# Shaping a minibinder against ribonuclease VapC

A phenylalanine on a helix of ribonuclease VapC stands out at this binding site, where side chains from two helices of a 73-residue minibinder gather around it. All structures and outcomes described here are computational estimates, and none has been measured.

Target sequence: MNYILDTNIITAHMENNEKVRMKLGEIAFYEEEVFISAIRCYEIKRGLLVKNATRKLDIFEGFCREIRILFLDNQEIFDKASDIWADLEQKGRHVNDADTLIAATALTQDLLVVSDDSDFLRIQDITVENWLNLEP

Starting binder: SELKEESRYYIKEADKVIEIVKKTKYPTLILDGLEYVRIKLLNVKNEKEFEEAARKFEKVVEKLIEKLEEELQ

Here is the predicted structure of the unmutated complex.
């Protein structure tokens, strides 16, 4: 199983969260892959730049050199995102474009979404884990 | 036991590498991998588990060397 990490998981890793570090170590041991969306890279970096958080920016850039970044580079992702957005809109729910595109990336590439955001659970067929609420 | 002695050797090597990585500001995912391998070595139950953990340790060290070479470029 391969994984795509959401913002709060990455932030927790940068803060040395033991649960997240253990999961990433286990994933590396079993030779599974971990990804981040280029959208999340952009969002994290812009927030760090606004705060002038130079040390955290250095840490984040180091992390991005260790992990594979996924870009929105094929039509299948956008077709899937359009289906997701339309389905949720017809049900009277709103999910922002970034979450919709990340979910589409995960579904088209058979990735498990790692996030503490329960909004992902509204999306059909998505698999989600929350590493911040793991029991010991 | 003999298995515990073999595991102890690799645990000592893992601890040395972990300390080096912490001092060099290099890569946090490799550190996570090293610490997980150390846990597996502490809990080996048989020769197969030991051999798998030892091989994974050597592989993580190879990745560390590759990353250090990239940093020097």
């Amino acid at each position: 199983m391969n994984y795509i990490l959401d913002t709060n998981i990455i932030t927790a890793h940068m803060e040395n969260n033991e649960k997240v570090r253990m999961k990433l170590g286990e994933i590396a041991f079993y030779e599974e892959e971990v990804f981040i969306s280029a959208i999340r890279c952009y969002e994290i970096k812009r927030g760090l730049l606004v705060k002038n958080a130079t040390r955290k920016l250095d840490i984040f850039e180091g992390f991005c050199r260790e992990i594979r970044i996924l870009f929105l580079d094929n039509q299948e992702i956008f077709d899937k995102a359009s289906d997701i957005w339309a389905d949720l809109e017809q049900k009277g729910r709103h999910v922002n474009d970034a979450d919709t595109l990340i979910a589409a990336t995960a579904l088209t590439q058979d990735l498990l979404v790692v996030s503490d955001d329960s909004d992902f659970l509204r999306i059909q067929d998505i698999t989600v884990e929350n590493w911040l609420n793991l029991e010991p | 036991s003999e298995l515990k002695e073999e595991s102890r050797y690799y645990i000592k090597e893992a601890d040395k590498v972990i300390e080096i990585v912490k001092k060099t500001k290099y890569p946090t995912l490799i550190l996570d991998g090293l610490e997980y391998v150390r846990i597996k070595l502490l809990n080996v139950k048989n020769e197969k588990e030991f051999e798998e953990a030892a091989r994974k340790f050597e592989k993580v060290v190879e990745k560390l060397i590759e990353k250090l070479e990239e940093e020097l470029q």

That phenylalanine is the target's F29, flanked by binder residues Y36, V37 and K40 from helix 2 and E52 and K56 from helix 3. The start of helix 2 meets the target's E66, while the binder's D32 and E35 pair with the target's R21. Each variant is made from and compared with the baseline, the best design up to that point.

## 1. What does K40E/K59N do to the starting design?

The modelled interface deteriorates, so the baseline stands. The binder's K40 rested against target F29, and its K59 formed a salt bridge with target E31. Neither replacement holds a steady contact. Binder V60 now reaches F29, but E52 loses it. Removing two positive charges near an acidic target residue may be costly, though the two effects cannot be separated.

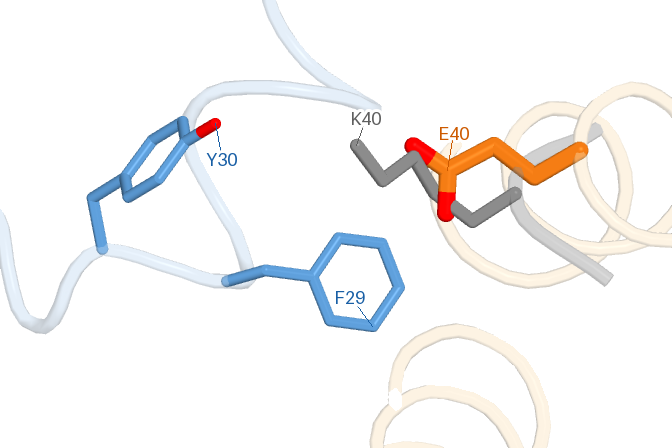
Binder substitution K40E beside target F29 and Y30, with the old side chain in gray, the new one in orange and target residues in blue. Each close-up shows one of several predicted models, with close polar atoms joined by dashes; only those that persist from model to model count as bonds in the text.

## 2. How does P27A/K67R compare?

It outperforms the baseline in silico by a wide margin and takes its place. In the binder loop before helix 2, P27 lay against target E66, which A27 only grazes. On helix 3, R67 settles against target R65 despite their like charges, and binder E71 gains a salt bridge to that same arginine. Removing proline may let the loop relax, but either substitution could be responsible.

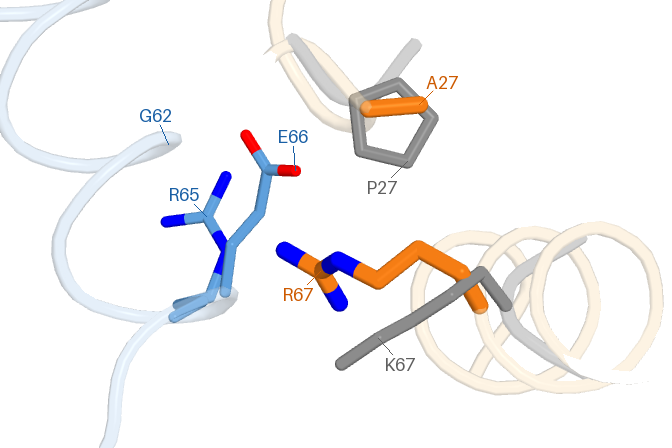
Binder substitutions P27A and K67R with target G62, R65 and E66.

## 3. What follows from D32P?

The modelled interaction gets much weaker, and the variant is dropped. On binder helix 2, D32 hydrogen-bonded to target H13, formed a salt bridge with R21 and touched L24. Proline keeps only the L24 contact, and a new backbone hydrogen bond from binder T28 to H13 does not compensate. The lost polar pairings are a likely cause, and proline may also strain the helix.

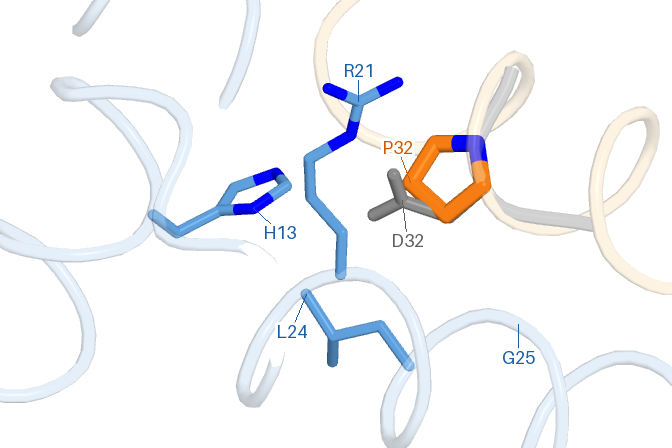
Binder substitution D32P among target H13, R21, L24 and G25.

## 4. How does A27E/K40H fare?

The pair is predicted to be strongly deleterious and is not kept. Binder E27 puts a negative charge close to target E66, where alanine had been uncharged. Binder H40 still leans on target F29, as lysine did. Repulsion at the loop is a plausible explanation, although histidine may contribute.

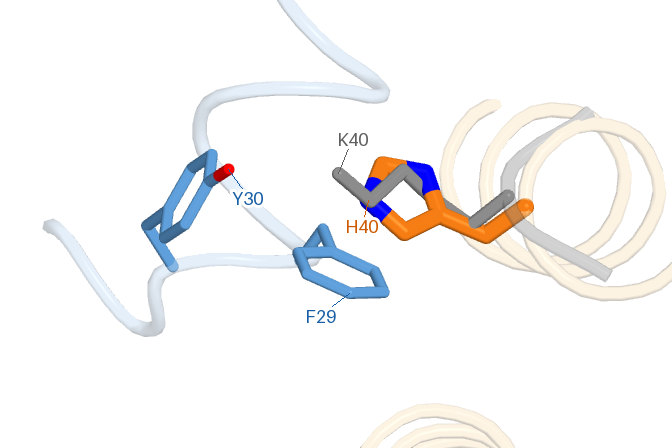
Binder substitution K40H next to target F29 and Y30.

## 5. What happens with Y26G?

The modelled interface improves, and Y26G joins the baseline. The binder's loop tyrosine only brushed target R65 and E66, and glycine lies just as lightly against target G62 and E66. The salt bridge from binder E71 to R65 disappears. These contacts do not explain the gain, which might come from glycine's greater backbone freedom.

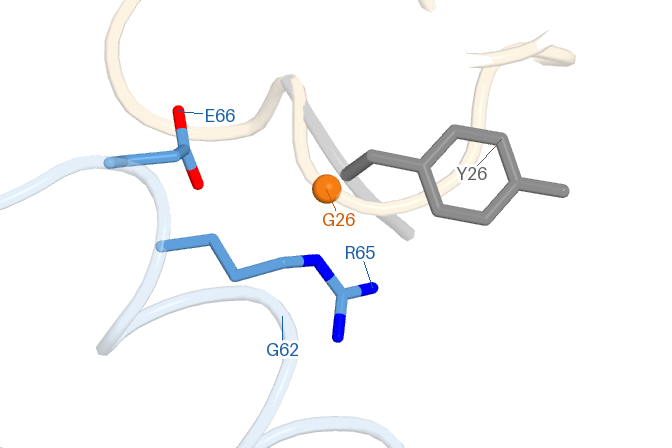
Binder substitution Y26G near target G62, R65 and E66.

## 6. What is the effect of L31M/A53V?

This variant underperforms in silico and is set aside. Binder position 31 hardly reaches target R21 with either side chain. On helix 3, V53 makes fuller contact with target F29 than alanine did, but binder E52 loses that ring and binder R55 loses a salt bridge to target E31. The added bulk may displace its neighbours.

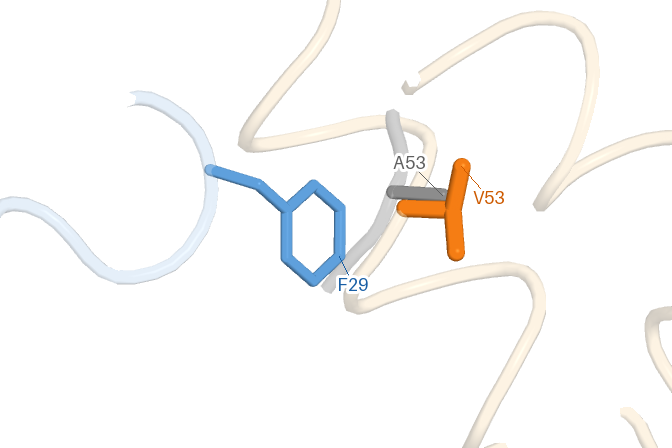
Binder substitution A53V beside target F29.

## 7. Where does K40I/E52Q leave the design?

The modelled interaction gets weaker, leaving the baseline unchanged. Both new binder residues still touch target F29. In the baseline, however, K40 also hydrogen-bonds to target Y30, which an isoleucine side chain cannot do. That loss may matter, and the bridge between binder R55 and target E31 goes too.

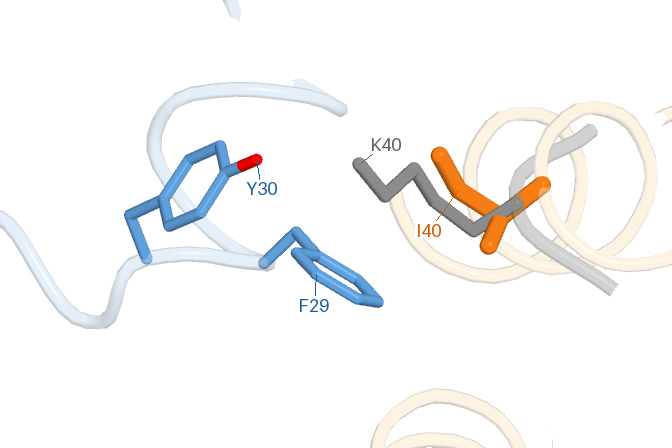
Binder substitution K40I with target F29 and Y30.

## 8. How does the interface respond to L31F/V37I?

It deteriorates in the model, and neither substitution is kept. Binder F31 now presses against target R21, while I37 meets target F29 as valine did. Binder E35 loses its salt bridge to R21, suggesting that the new ring disturbs the arginine. The binder's R55 also parts from target E31, and its K25 approaches the like-charged target R65.

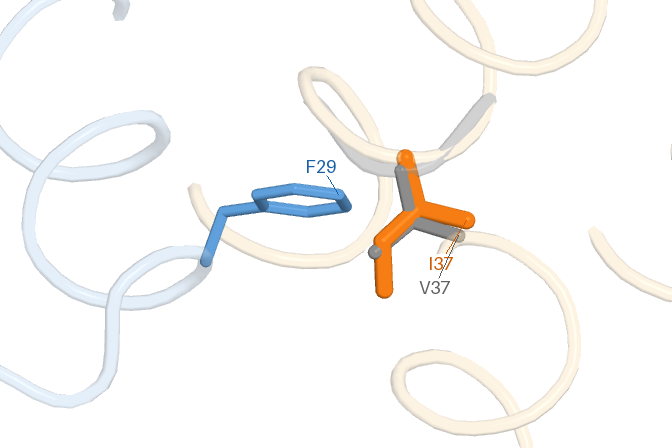
Binder substitution V37I next to target F29.

## 9. What comes of E35D/A53F?

It underperforms heavily in silico and is discarded. The shorter binder D35 preserves the salt bridge to target R21. Binder F53 lies against target F29, but K40 loses its contact with that residue and K56 loses its hydrogen bond to the F29 backbone. The bridge from binder R55 to target E31 is also absent. Together with the valine variant, this suggests little spare room at position 53.

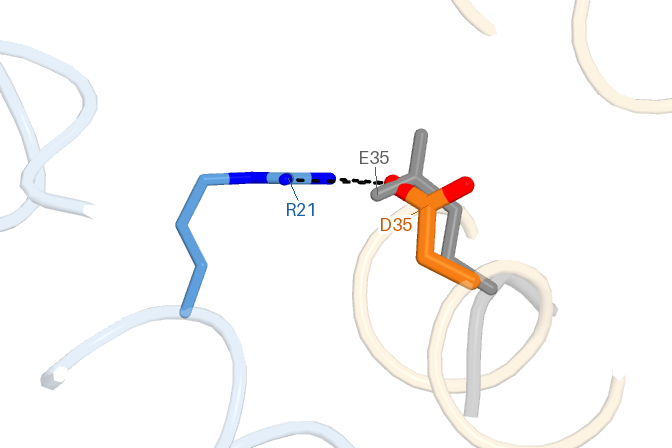
Binder substitution E35D beside target R21.

## 10. What does T28S change?

It is predicted to be neutral, and the baseline retains threonine. At the start of binder helix 2, both residues hydrogen-bond to target E66 through backbone and side chain, so threonine's methyl group appears dispensable. Binder I30 gains a backbone bond to E66. Binder R55 again loses target E31, which hints that this loss alone does not explain the earlier setbacks.

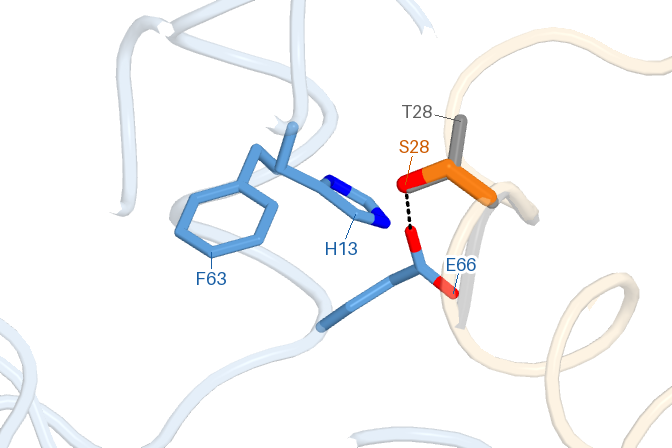
Binder substitution T28S with target H13, F63 and E66.

## 11. How does G33K/K56Q perform?

The modelled interaction gets stronger, and this becomes the baseline. Binder K33 reaches target A28, which glycine scarcely touched. Binder Q56 stays against target F29 and E31, trading lysine's salt bridge for a hydrogen bond to E31 and giving up the bond to the F29 backbone. Binder A53 now contacts F29, and I30 gains a backbone bond to target E66. A closer overall fit may explain the gain, but neither substitution is tested alone.

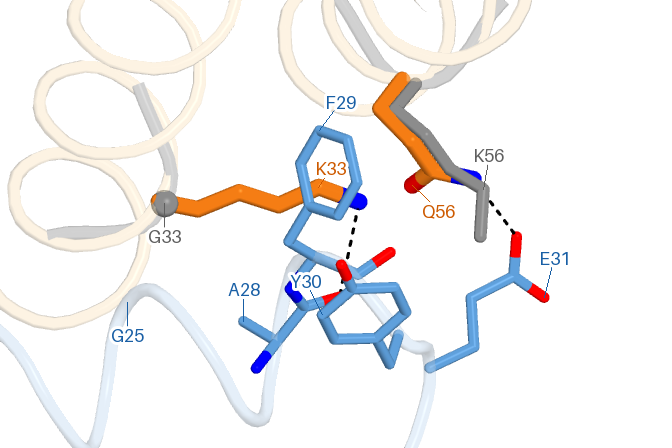
Binder substitutions G33K and K56Q among target G25, A28, F29, Y30 and E31.

## 12. What results from D32Q/K33Q?

The modelled interface deteriorates sharply, and the baseline stays. Binder D32 had engaged target H13, R21 and L24, while K33 lay against target A28. The variant cannot be placed reliably on the target, so its contacts are unknown. As with D32P, losing the aspartate is a likely cause, though the change at 33 may add to it.

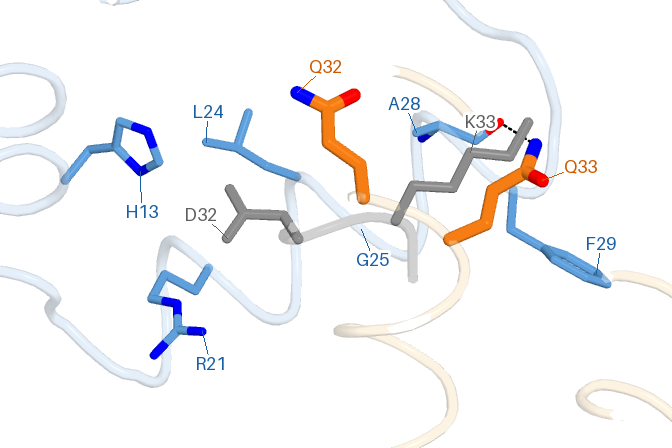
Binder substitutions D32Q and K33Q with target residues including H13, R21, L24 and A28.

## 13. How does Y36F/E52K measure up?

It performs on a par with the baseline in silico and is not adopted. Binder F36 covers the same target residues as tyrosine, namely M22, G25, E26 and F29, so the hydroxyl seems unnecessary. Binder K52 keeps the F29 contact and adds target Y30, with no evident net benefit.

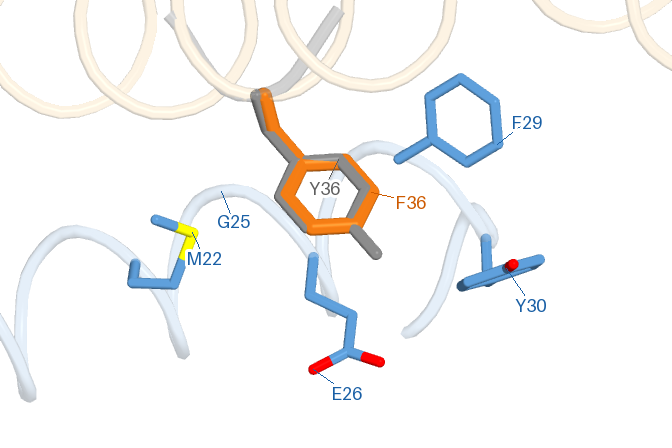
Binder substitution Y36F beside target M22, G25, E26, F29 and Y30.

## 14. And what about E52K/R67K?

The modelled interface holds about level, so the baseline is retained. Binder K52 again touches target F29 and Y30. Binder R67 sat near the like-charged target R65, whereas K67 has no lasting contact. This tolerated reversal hints that P27A mattered more in the second variant, although the surrounding sequence now differs.

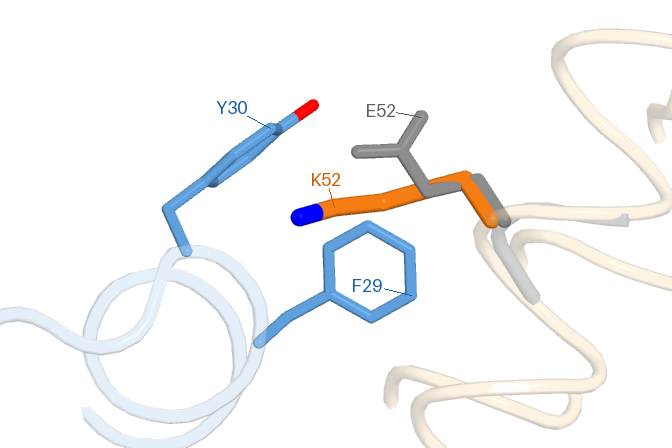
Binder substitution E52K near target F29 and Y30.

## 15. What does A27V/Y36V bring?

The pair is predicted to be neutral and is not carried forward. Binder V27, like alanine, only skims target E66. Binder V36 gives up target M22 but still meets G25, E26 and F29. A smaller nonpolar side chain apparently covers enough of this target helix, at least in this pairing.

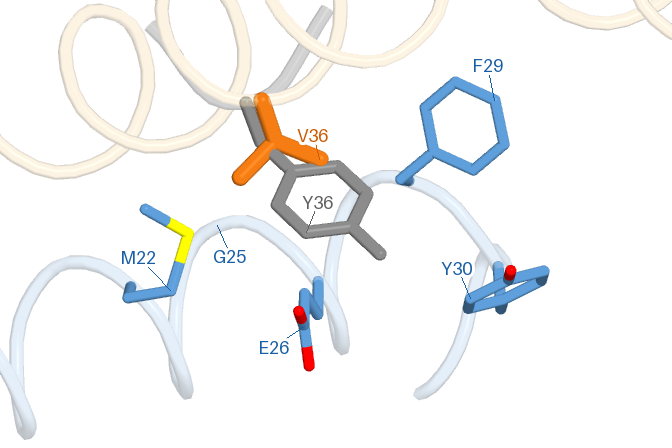
Binder substitution Y36V with target M22, G25, E26, F29 and Y30.

## 16. How does L29N/R67E turn out?

The modelled interaction becomes far weaker, and the variant is dropped. Binder L29 nestled against target L24, F63 and E66, while R67 lay near target R65. No dependable arrangement emerges for the new complex. Polar asparagine probably suits that largely hydrophobic patch poorly, but the charge reversal at 67 cannot be ruled out.

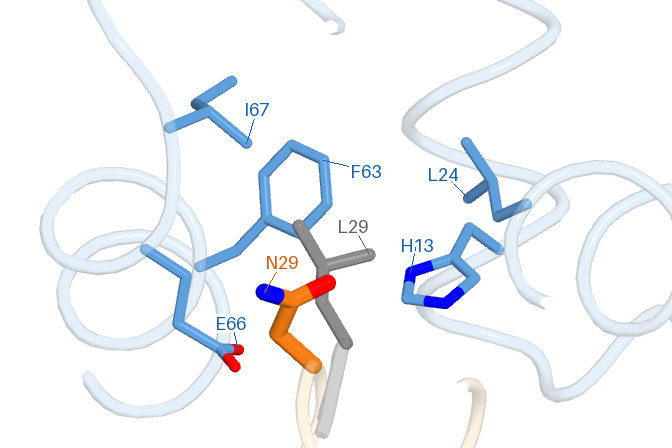
Binder substitution L29N, laid onto the earlier design's pose, with target H13, L24, F63, E66 and I67.

## 17. What happens with K33L/Q56Y?

This pair is predicted to be strongly deleterious and is not kept. Binder L33 retains target A28 and adds F29. Binder Y56 still touches F29 but loses glutamine's contact and hydrogen bond with target E31, and binder A53 comes away from F29. Crowding around the ring and the loss of a polar partner may both contribute.

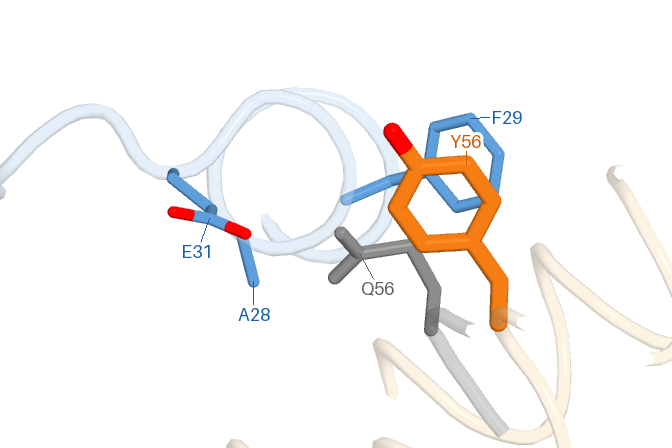
Binder substitution Q56Y beside target A28, F29 and E31.

## Which design comes out ahead?

The best is the baseline established by variant 11. It carries Y26G/P27A/G33K/K56Q/K67R, far outperforms the starting design in silico and has a confidently predicted interface.

Final binder: SELKEESRYYIKEADKVIEIVKKTKGATLILDKLEYVRIKLLNVKNEKEFEEAARQFEKVVEKLIERLEEELQ

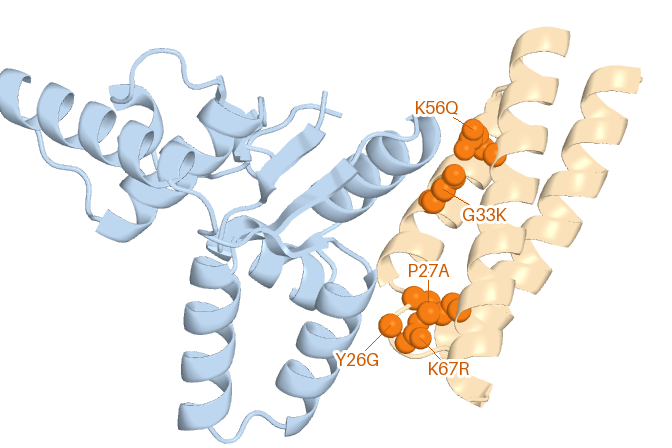
The whole final complex, with the target in pale blue, the binder in pale orange and the side chains that differ from the start as orange spheres.

## What does this target want from a binder?

The predictions favor a helix whose first turn, binder positions 28 to 30, offers backbone hydrogen bonds to target E66. Threonine or serine at 28 adds a side-chain bond, and leucine at 29 covers target L24 and F63. Further along, they favor aspartate at 32 for target H13 and R21, supported by an acidic residue at 35.

Around target F29, the models prefer a close but uncrowded fit from binder positions 36, 37, 40, 52, 53 and 56. Position 36 appears to accept tyrosine, phenylalanine or valine, and 52 either charge. The favored combination has valine at 37, lysine at 40 and alanine at 53, with lysine at 33 against target A28, and glutamine at 56 and lysine at 59 facing target E31. In the binder loop, glycine at 26 and alanine or valine at 27 do well.

The predictions argue against replacing binder D32, making 29 polar, placing an acid at 27, enlarging 31 or 53, or removing the polar partners of target Y30 and E31. Only the first of these warnings rests on a single substitution, and the others are inferred from pairs.